Engineer: The target is the conidial pigment biosynthesis dehydratase EthD from Metarhizium robertsii.

Target sequence: MAISDSVSPEPQQLLCLTITAFRKPGMSEAAYREYMTKTHAPLVSGLMEEYGIVRYNMTHNNSKSRPLLFQLYDPEFSKLSDYDCIVQFVFRRMEDFLRMKSDPRFLEKVAPDHQKFADTSRSTMTIGYFEEFLENGKVVPK

Starting minibinder: SKEERIKEIKKQIKAYKKLLAEIRAKVADLYKQIEEKSANLDEGDKDDVDMLEELLTEHNKYTKDYGDFAFKVMELEEELKKLQ

Predicted structure:
């Protein structure tokens, strides 16, 4: 027996695309979150799974959650952003994400859906390296 | 008239679908260029990195254009259904 399972997997360096998103003018916060959660995200999640996207998540900033931020007491963090949602995608390689975006199903079903909820003219993007140090309340091993 | 509006909508849908096919082809071509550039990328070469960023920006523009025009077709098809 020359092969052992004791060899550790190589570390995975993950990329994270982050989008700051704004709701369509005239759309309520509740309608925006409902559409994003119940319609838009499910529309694309299957494609993301097929293309090996590791994580897809949204954080909604609205009139109910923004006041919680005022409980922070550090004046160096007093600047507040005004985007409605942070959308994040975590993936192994840019080509995985780009293959998905080039798929006819994405172009025909997902890309036009943005017109129903998004003010894309105000959105910004960053891309960086994703690292986790705590997951589900536990320190990430190693 | 209703009949003239129907005729115009059908003409517009045909034109938009031709445009969408052209955009789809451009997206596929841009993806091929991005794939090749990424495979040969010298991350320490600013010109290489800048070129890849330009390709990615253009790809994003055309995928957005596709979505915008596809949405117009969906709206026209909905109007057509109501008139017929």
């Amino acid at each position: 027996m020359a092969i052992s399972d004791s060899v550790s997997p190589e570390p995975q360096q993950l990329l994270c695309l982050t989008i700051t998103a704004f709701r369509k003018p005239g759309m309520s916060e509740a309608a925006y979150r409902e559409y994003m959660t119940k319609t838009h995200a499910p529309l694309v999640s299957g494609l993301m799974e097929e293309y090996g996207i590791v994580r897809y998540n949204m954080t909604h900033n609205n009139s109910k959650s923004r006041p919680l931020l005022f409980q922070l007491y550090d004046p160096e963090f007093s600047k507040l952003s005004d985007y409605d949602c942070i959308v994040q995608f975590v993936f192994r390689r840019m080509e995985d994400f780009l293959r998905m975006k080039s798929d006819p199903r994405f172009l025909e079903k997902v890309a036009p859906d943005h017109q129903k909820f998004a003010d894309t003219s105000r959105s910004t993007m960053t891309i960086g390296y994703f690292e986790e140090f705590l997951e589900n309340g536990k320190v990430v091993p190693k | 008239s209703k009949e003239e509006r129907i005729k115009e909508i059908k003409k517009q849908i045909k034109a938009y679908k031709k445009l969408l096919a052209e955009i789809r082809a451009k997206v596929a071509d841009l993806y091929k260029q991005i794939e090749e550039k990424s495979a040969n990328l010298d991350e320490g070469d600013k010109d290489d990195v800048d070129m890849l960023e330009e390709l990615l920006t253009e790809h994003n523009k055309y995928t957005k254009d596709y979505g915008d025009f596809a949405f117009k077709v969906m709206e026209l098809e909905e109007e057509l259904k109501k008139l017929q």

All structures and binding changes discussed here are computational predictions, not experimental observations.

What does F71L do in the binder's second helix?

Analyst: It is predicted to impair binding. Leucine is smaller than phenylalanine and not aromatic, but neither design is placed reliably on the target, so contacts cannot explain the loss.

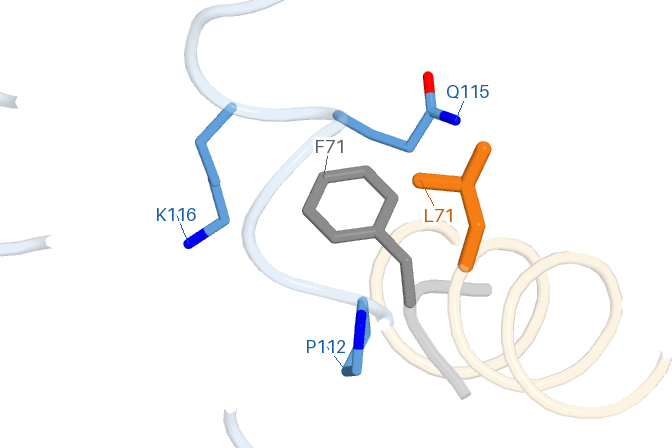
Binder mutation F71L, with the old side chain in gray, the new one in orange and target P112, Q115 and K116 in blue. Here and below, any dashes link polar atoms that lie close in one sampled model; the text counts only contacts that most of the models share.

Engineer: What about G67M, on the same helix?

Analyst: That ranks lower than the start. Methionine adds a flexible, nonpolar side chain where there was none, and the binder's position remains uncertain.

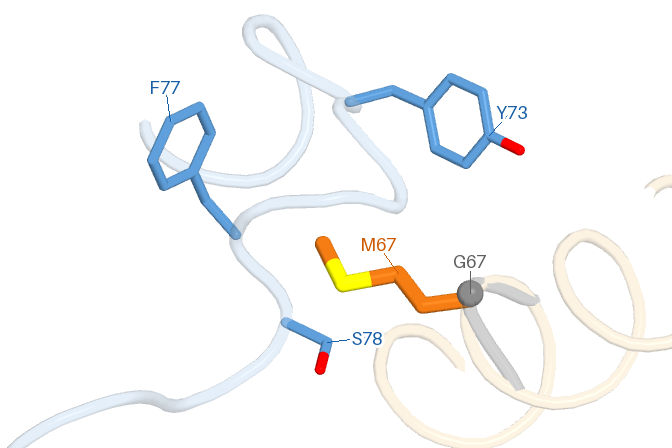
G67M with target Y73, F77 and S78, the old binder overlaid on the new pose.

Engineer: And an aromatic residue there, G67Y?

Analyst: It is also predicted to be deleterious. Position 67 may have little room for bulk, though without a dependable binding mode that is a guess.

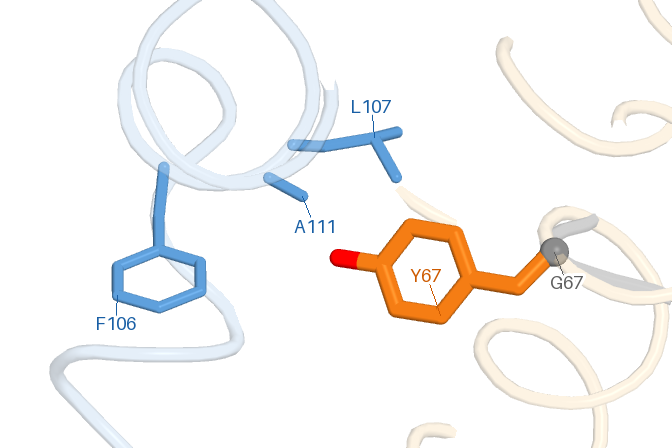
G67Y with target F106, L107 and A111, the old binder overlaid on the new pose.

Engineer: How does its neighbour fare with D68Q?

Analyst: The mutation is predicted to be neutral. Removing the negative charge leaves the docking unresolved, and the start remains the running best.

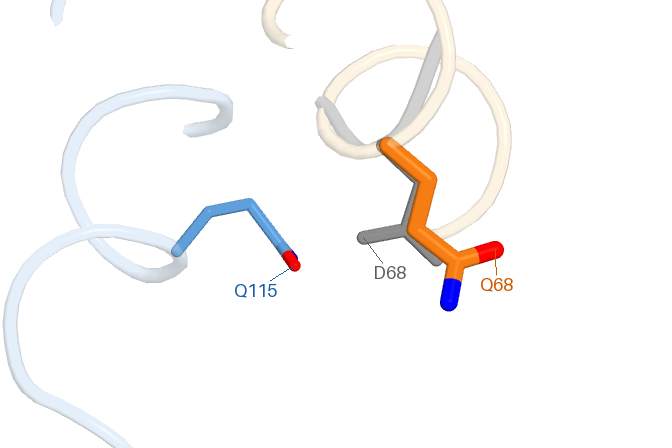
D68Q shown with target Q115.

Engineer: What happens with Y66L, also in the second helix?

Analyst: This design ranks lower. It gives up an aromatic ring and a hydroxyl, but its placement is too uncertain to say why that matters.

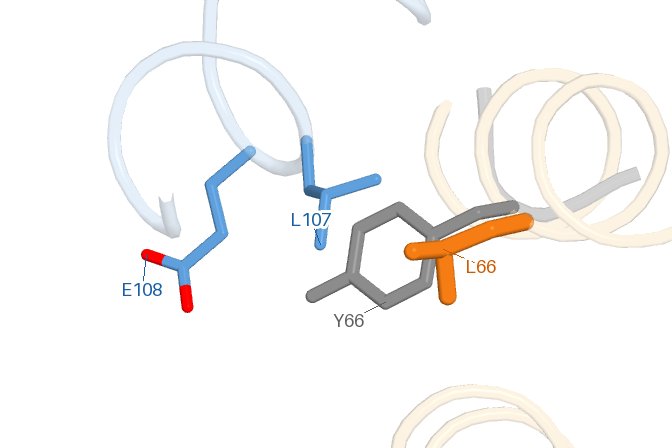
Y66L shown with target L107 and E108.

Engineer: Suppose Y31L, in the first helix, is combined with Y66F?

Analyst: The modelled interface improves greatly, and this becomes the running best. The binder now has a well-defined position: its L31 rests against target L98, R99 and S102, and its F66 against target L107 and E108. Both mutations remove a hydroxyl, which plausibly eases burial against the target's leucines and the carbon stems of its charged residues. Neither is tested alone, so the credit belongs to the pair.

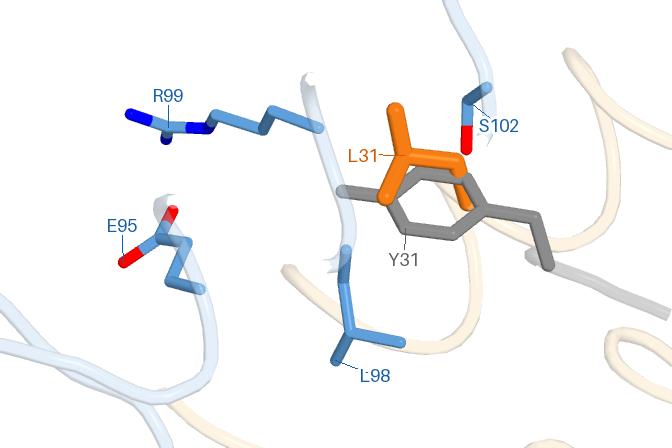
Y31L shown with target E95, L98, R99 and S102.

Engineer: On that background, what does T63Y do in the second helix?

Analyst: It ranks about the same and is not kept. Threonine touches target L107, while tyrosine also reaches K101, F106 and A111, and contacts appear elsewhere with the target's N-terminus. However, binder R24 loses its salt bridge to target E108, and binder N60 its hydrogen bond to target K101. The gains and losses may cancel.

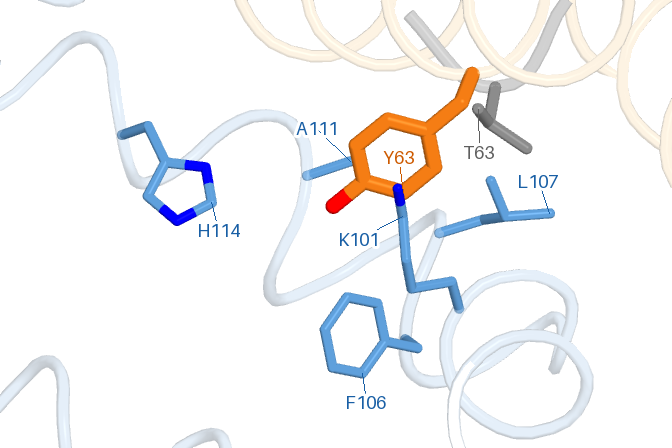
T63Y shown with target K101, F106, L107, A111 and H114.

Engineer: And S38Y, in the first helix?

Analyst: Predicted binding hardly changes, so serine stays. It only grazes target I3, whereas tyrosine lies against target E95. Other contacts shift, including the loss of binder V27's with target L107, so the ring seems to bring no net benefit.

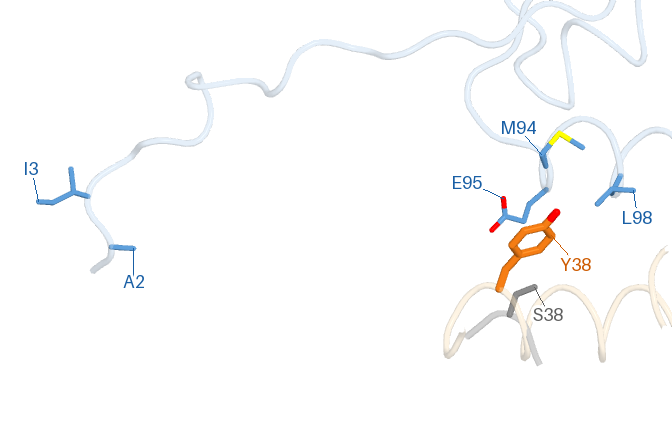
S38Y shown with target A2, I3, M94, E95 and L98.

Engineer: What about M74Q, in the second helix?

Analyst: It is predicted to be slightly beneficial and joins the running best. Glutamine keeps methionine's contact with target P112 and adds a hydrogen bond to target K116. A similarly long side chain with a polar tip probably suits a spot beside lysine.

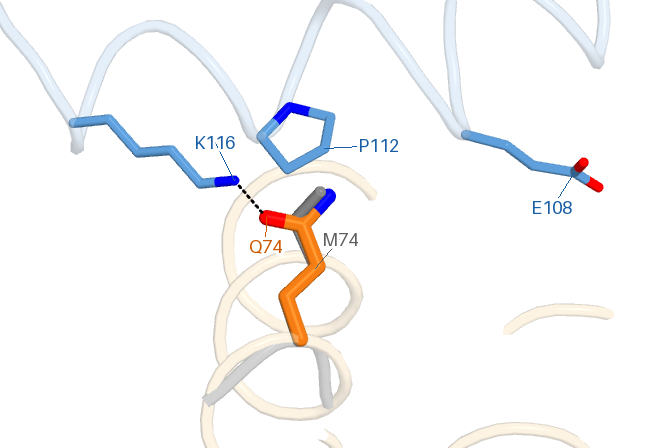
M74Q shown with target E108, P112 and K116.

Engineer: How does glutamine do in the first helix, as V27Q?

Analyst: The modelled interface deteriorates sharply, so valine stays. Valine nestles against target S102 and L107. Glutamine still touches both, and hydrogen bonds to S102 and the backbone of target K101. Despite some gains elsewhere, binder L31, T63 and F66 lose contact with target S102, L107 and E108, respectively. The longer, polar side chain may disturb the surrounding packing and cost more to bury than its hydrogen bonds repay.

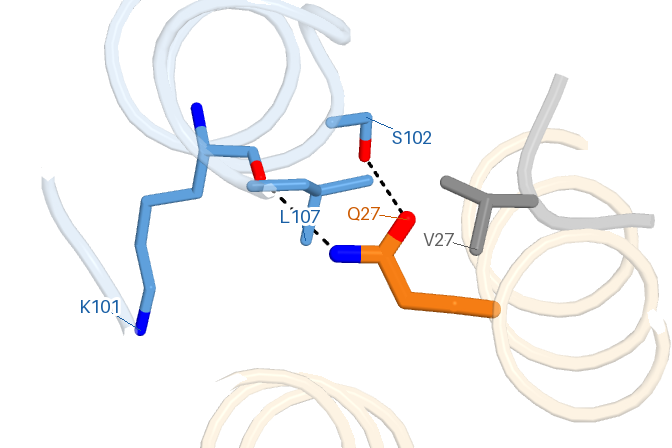
V27Q shown with target K101, S102 and L107.

Engineer: What about E3Q together with S38F, both in the first helix?

Analyst: The pair is predicted to be harmless but no better, and is dropped. Binder position 3 makes no lasting target contact either way. F38 meets target E95 and L98, where serine only brushes I3 and S4. Binder E35 gains contact with target R99, but binder L31 and F71 lose target L98 and K116, respectively, which may offset the gains.

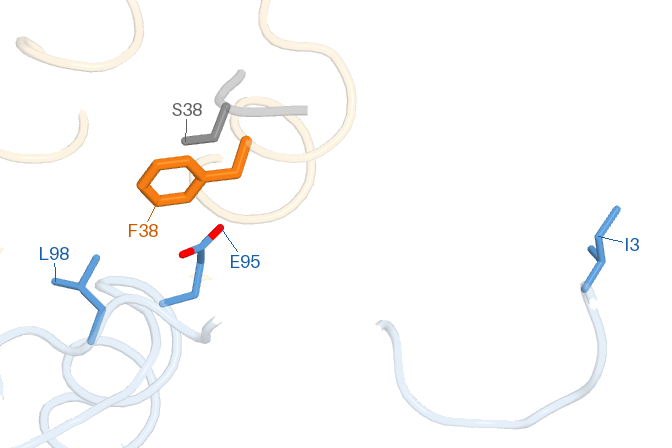
S38F shown with target I3, E95 and L98.

Engineer: And A70Q, in the second helix?

Analyst: It is predicted to improve binding slightly and is carried forward. Alanine touches only target P112. Glutamine retains that, extends to target E108 and hydrogen bonds to its backbone, so the extra reach and the amide probably account for the gain.

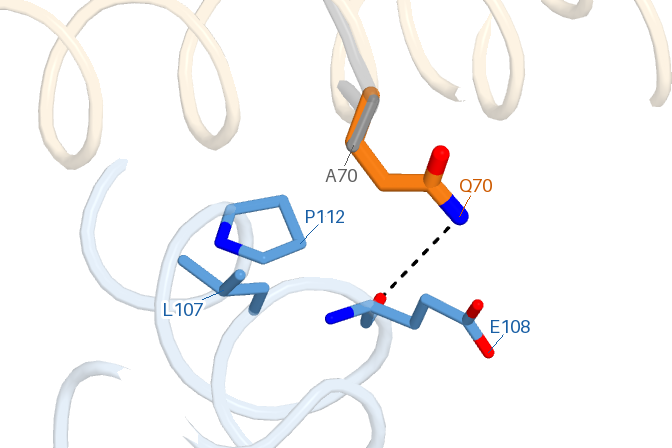
A70Q shown with target L107, E108 and P112.

Engineer: What if that is reversed, Q70A, alongside F71Y?

Analyst: The design ranks about level with the running best, which stands. Position 70 loses its interactions with target E108, while Y71 covers target P112, Q115 and K116 just as phenylalanine does. Binder L41 and E43 pick up contacts with target M1. Those or the tyrosine might compensate for losing the glutamine.

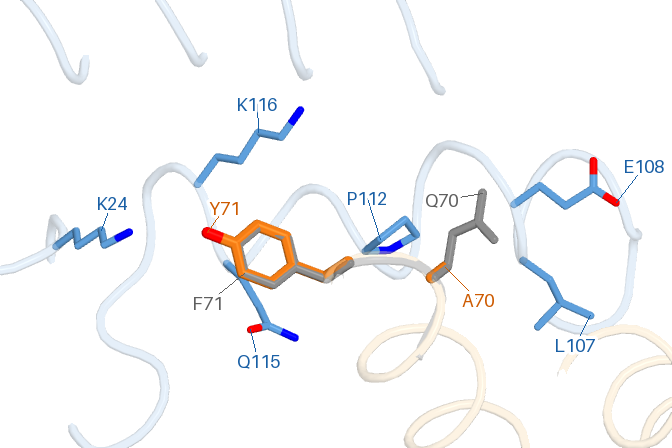
Q70A and F71Y shown with target E108, P112, Q115 and K116.

Engineer: How does L56M fare, earlier in the second helix?

Analyst: It is predicted to be slightly harmful. Leucine sits against target L98, methionine reaches M94 as well, and further contacts form elsewhere, so the contacts do not explain the decline. Holding the more flexible methionine in place may carry a cost.

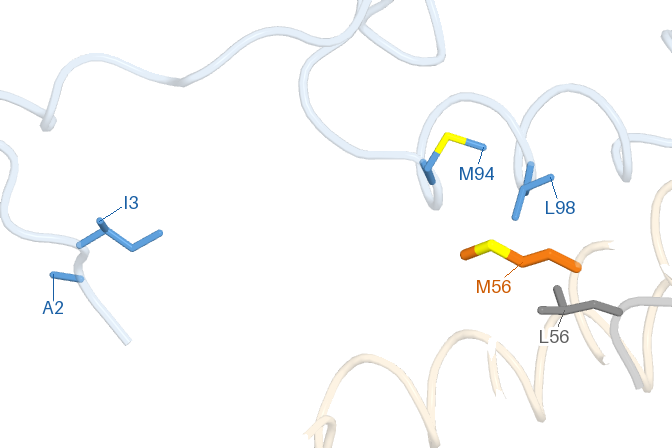
L56M shown with target A2, I3, M94 and L98.

Engineer: Which design is best overall?

Analyst: The one carrying Y31L, Y66F, A70Q and M74Q. It ranks far higher than the start, and its interface is predicted with confidence.

Final sequence: SKEERIKEIKKQIKAYKKLLAEIRAKVADLLKQIEEKSANLDEGDKDDVDMLEELLTEHNKYTKDFGDFQFKVQELEEELKKLQ

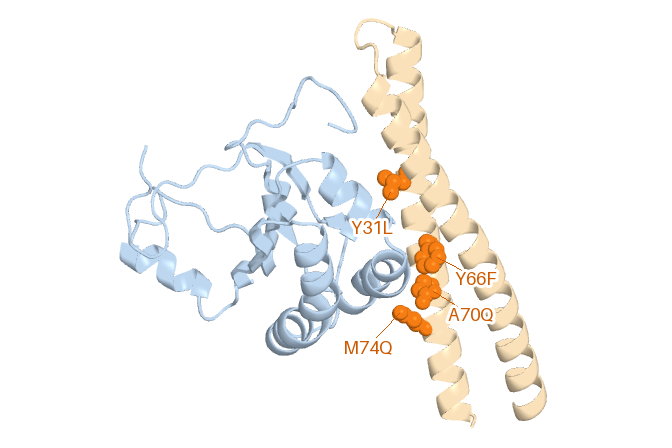
The final complex, with the target in pale blue, the binder in pale orange and the mutated side chains as orange spheres.

Engineer: So what does this target want from a binder?

Analyst: The predictions favor a largely nonpolar core over target L98 and L107. Binder L31 and L56 cover the former, and V27, T63 and F66 the latter. An aromatic residue at binder position 71 lies across target P112, Q115 and K116.

Polar interactions surround that core. Binder R24 and E35 form salt bridges with target E108 and R99, and binder H59 and D68 hydrogen bond to target S102 and Q115, though their individual value is not established. Glutamines at binder positions 70 and 74 are modestly favored beside target P112, but Q74's hydrogen bond to target K116 is absent from the final model.

The predictions argue against glutamine in place of the compact V27 and, mildly, against methionine at 56. Bulk at 67 and leucine at 66 or 71 also rank lower, though only in designs whose placement is uncertain. Aromatic rings at 38 or 63 bring no predicted gain. Overall, the predictions favor adding contacts only where the existing packing and polar interactions survive.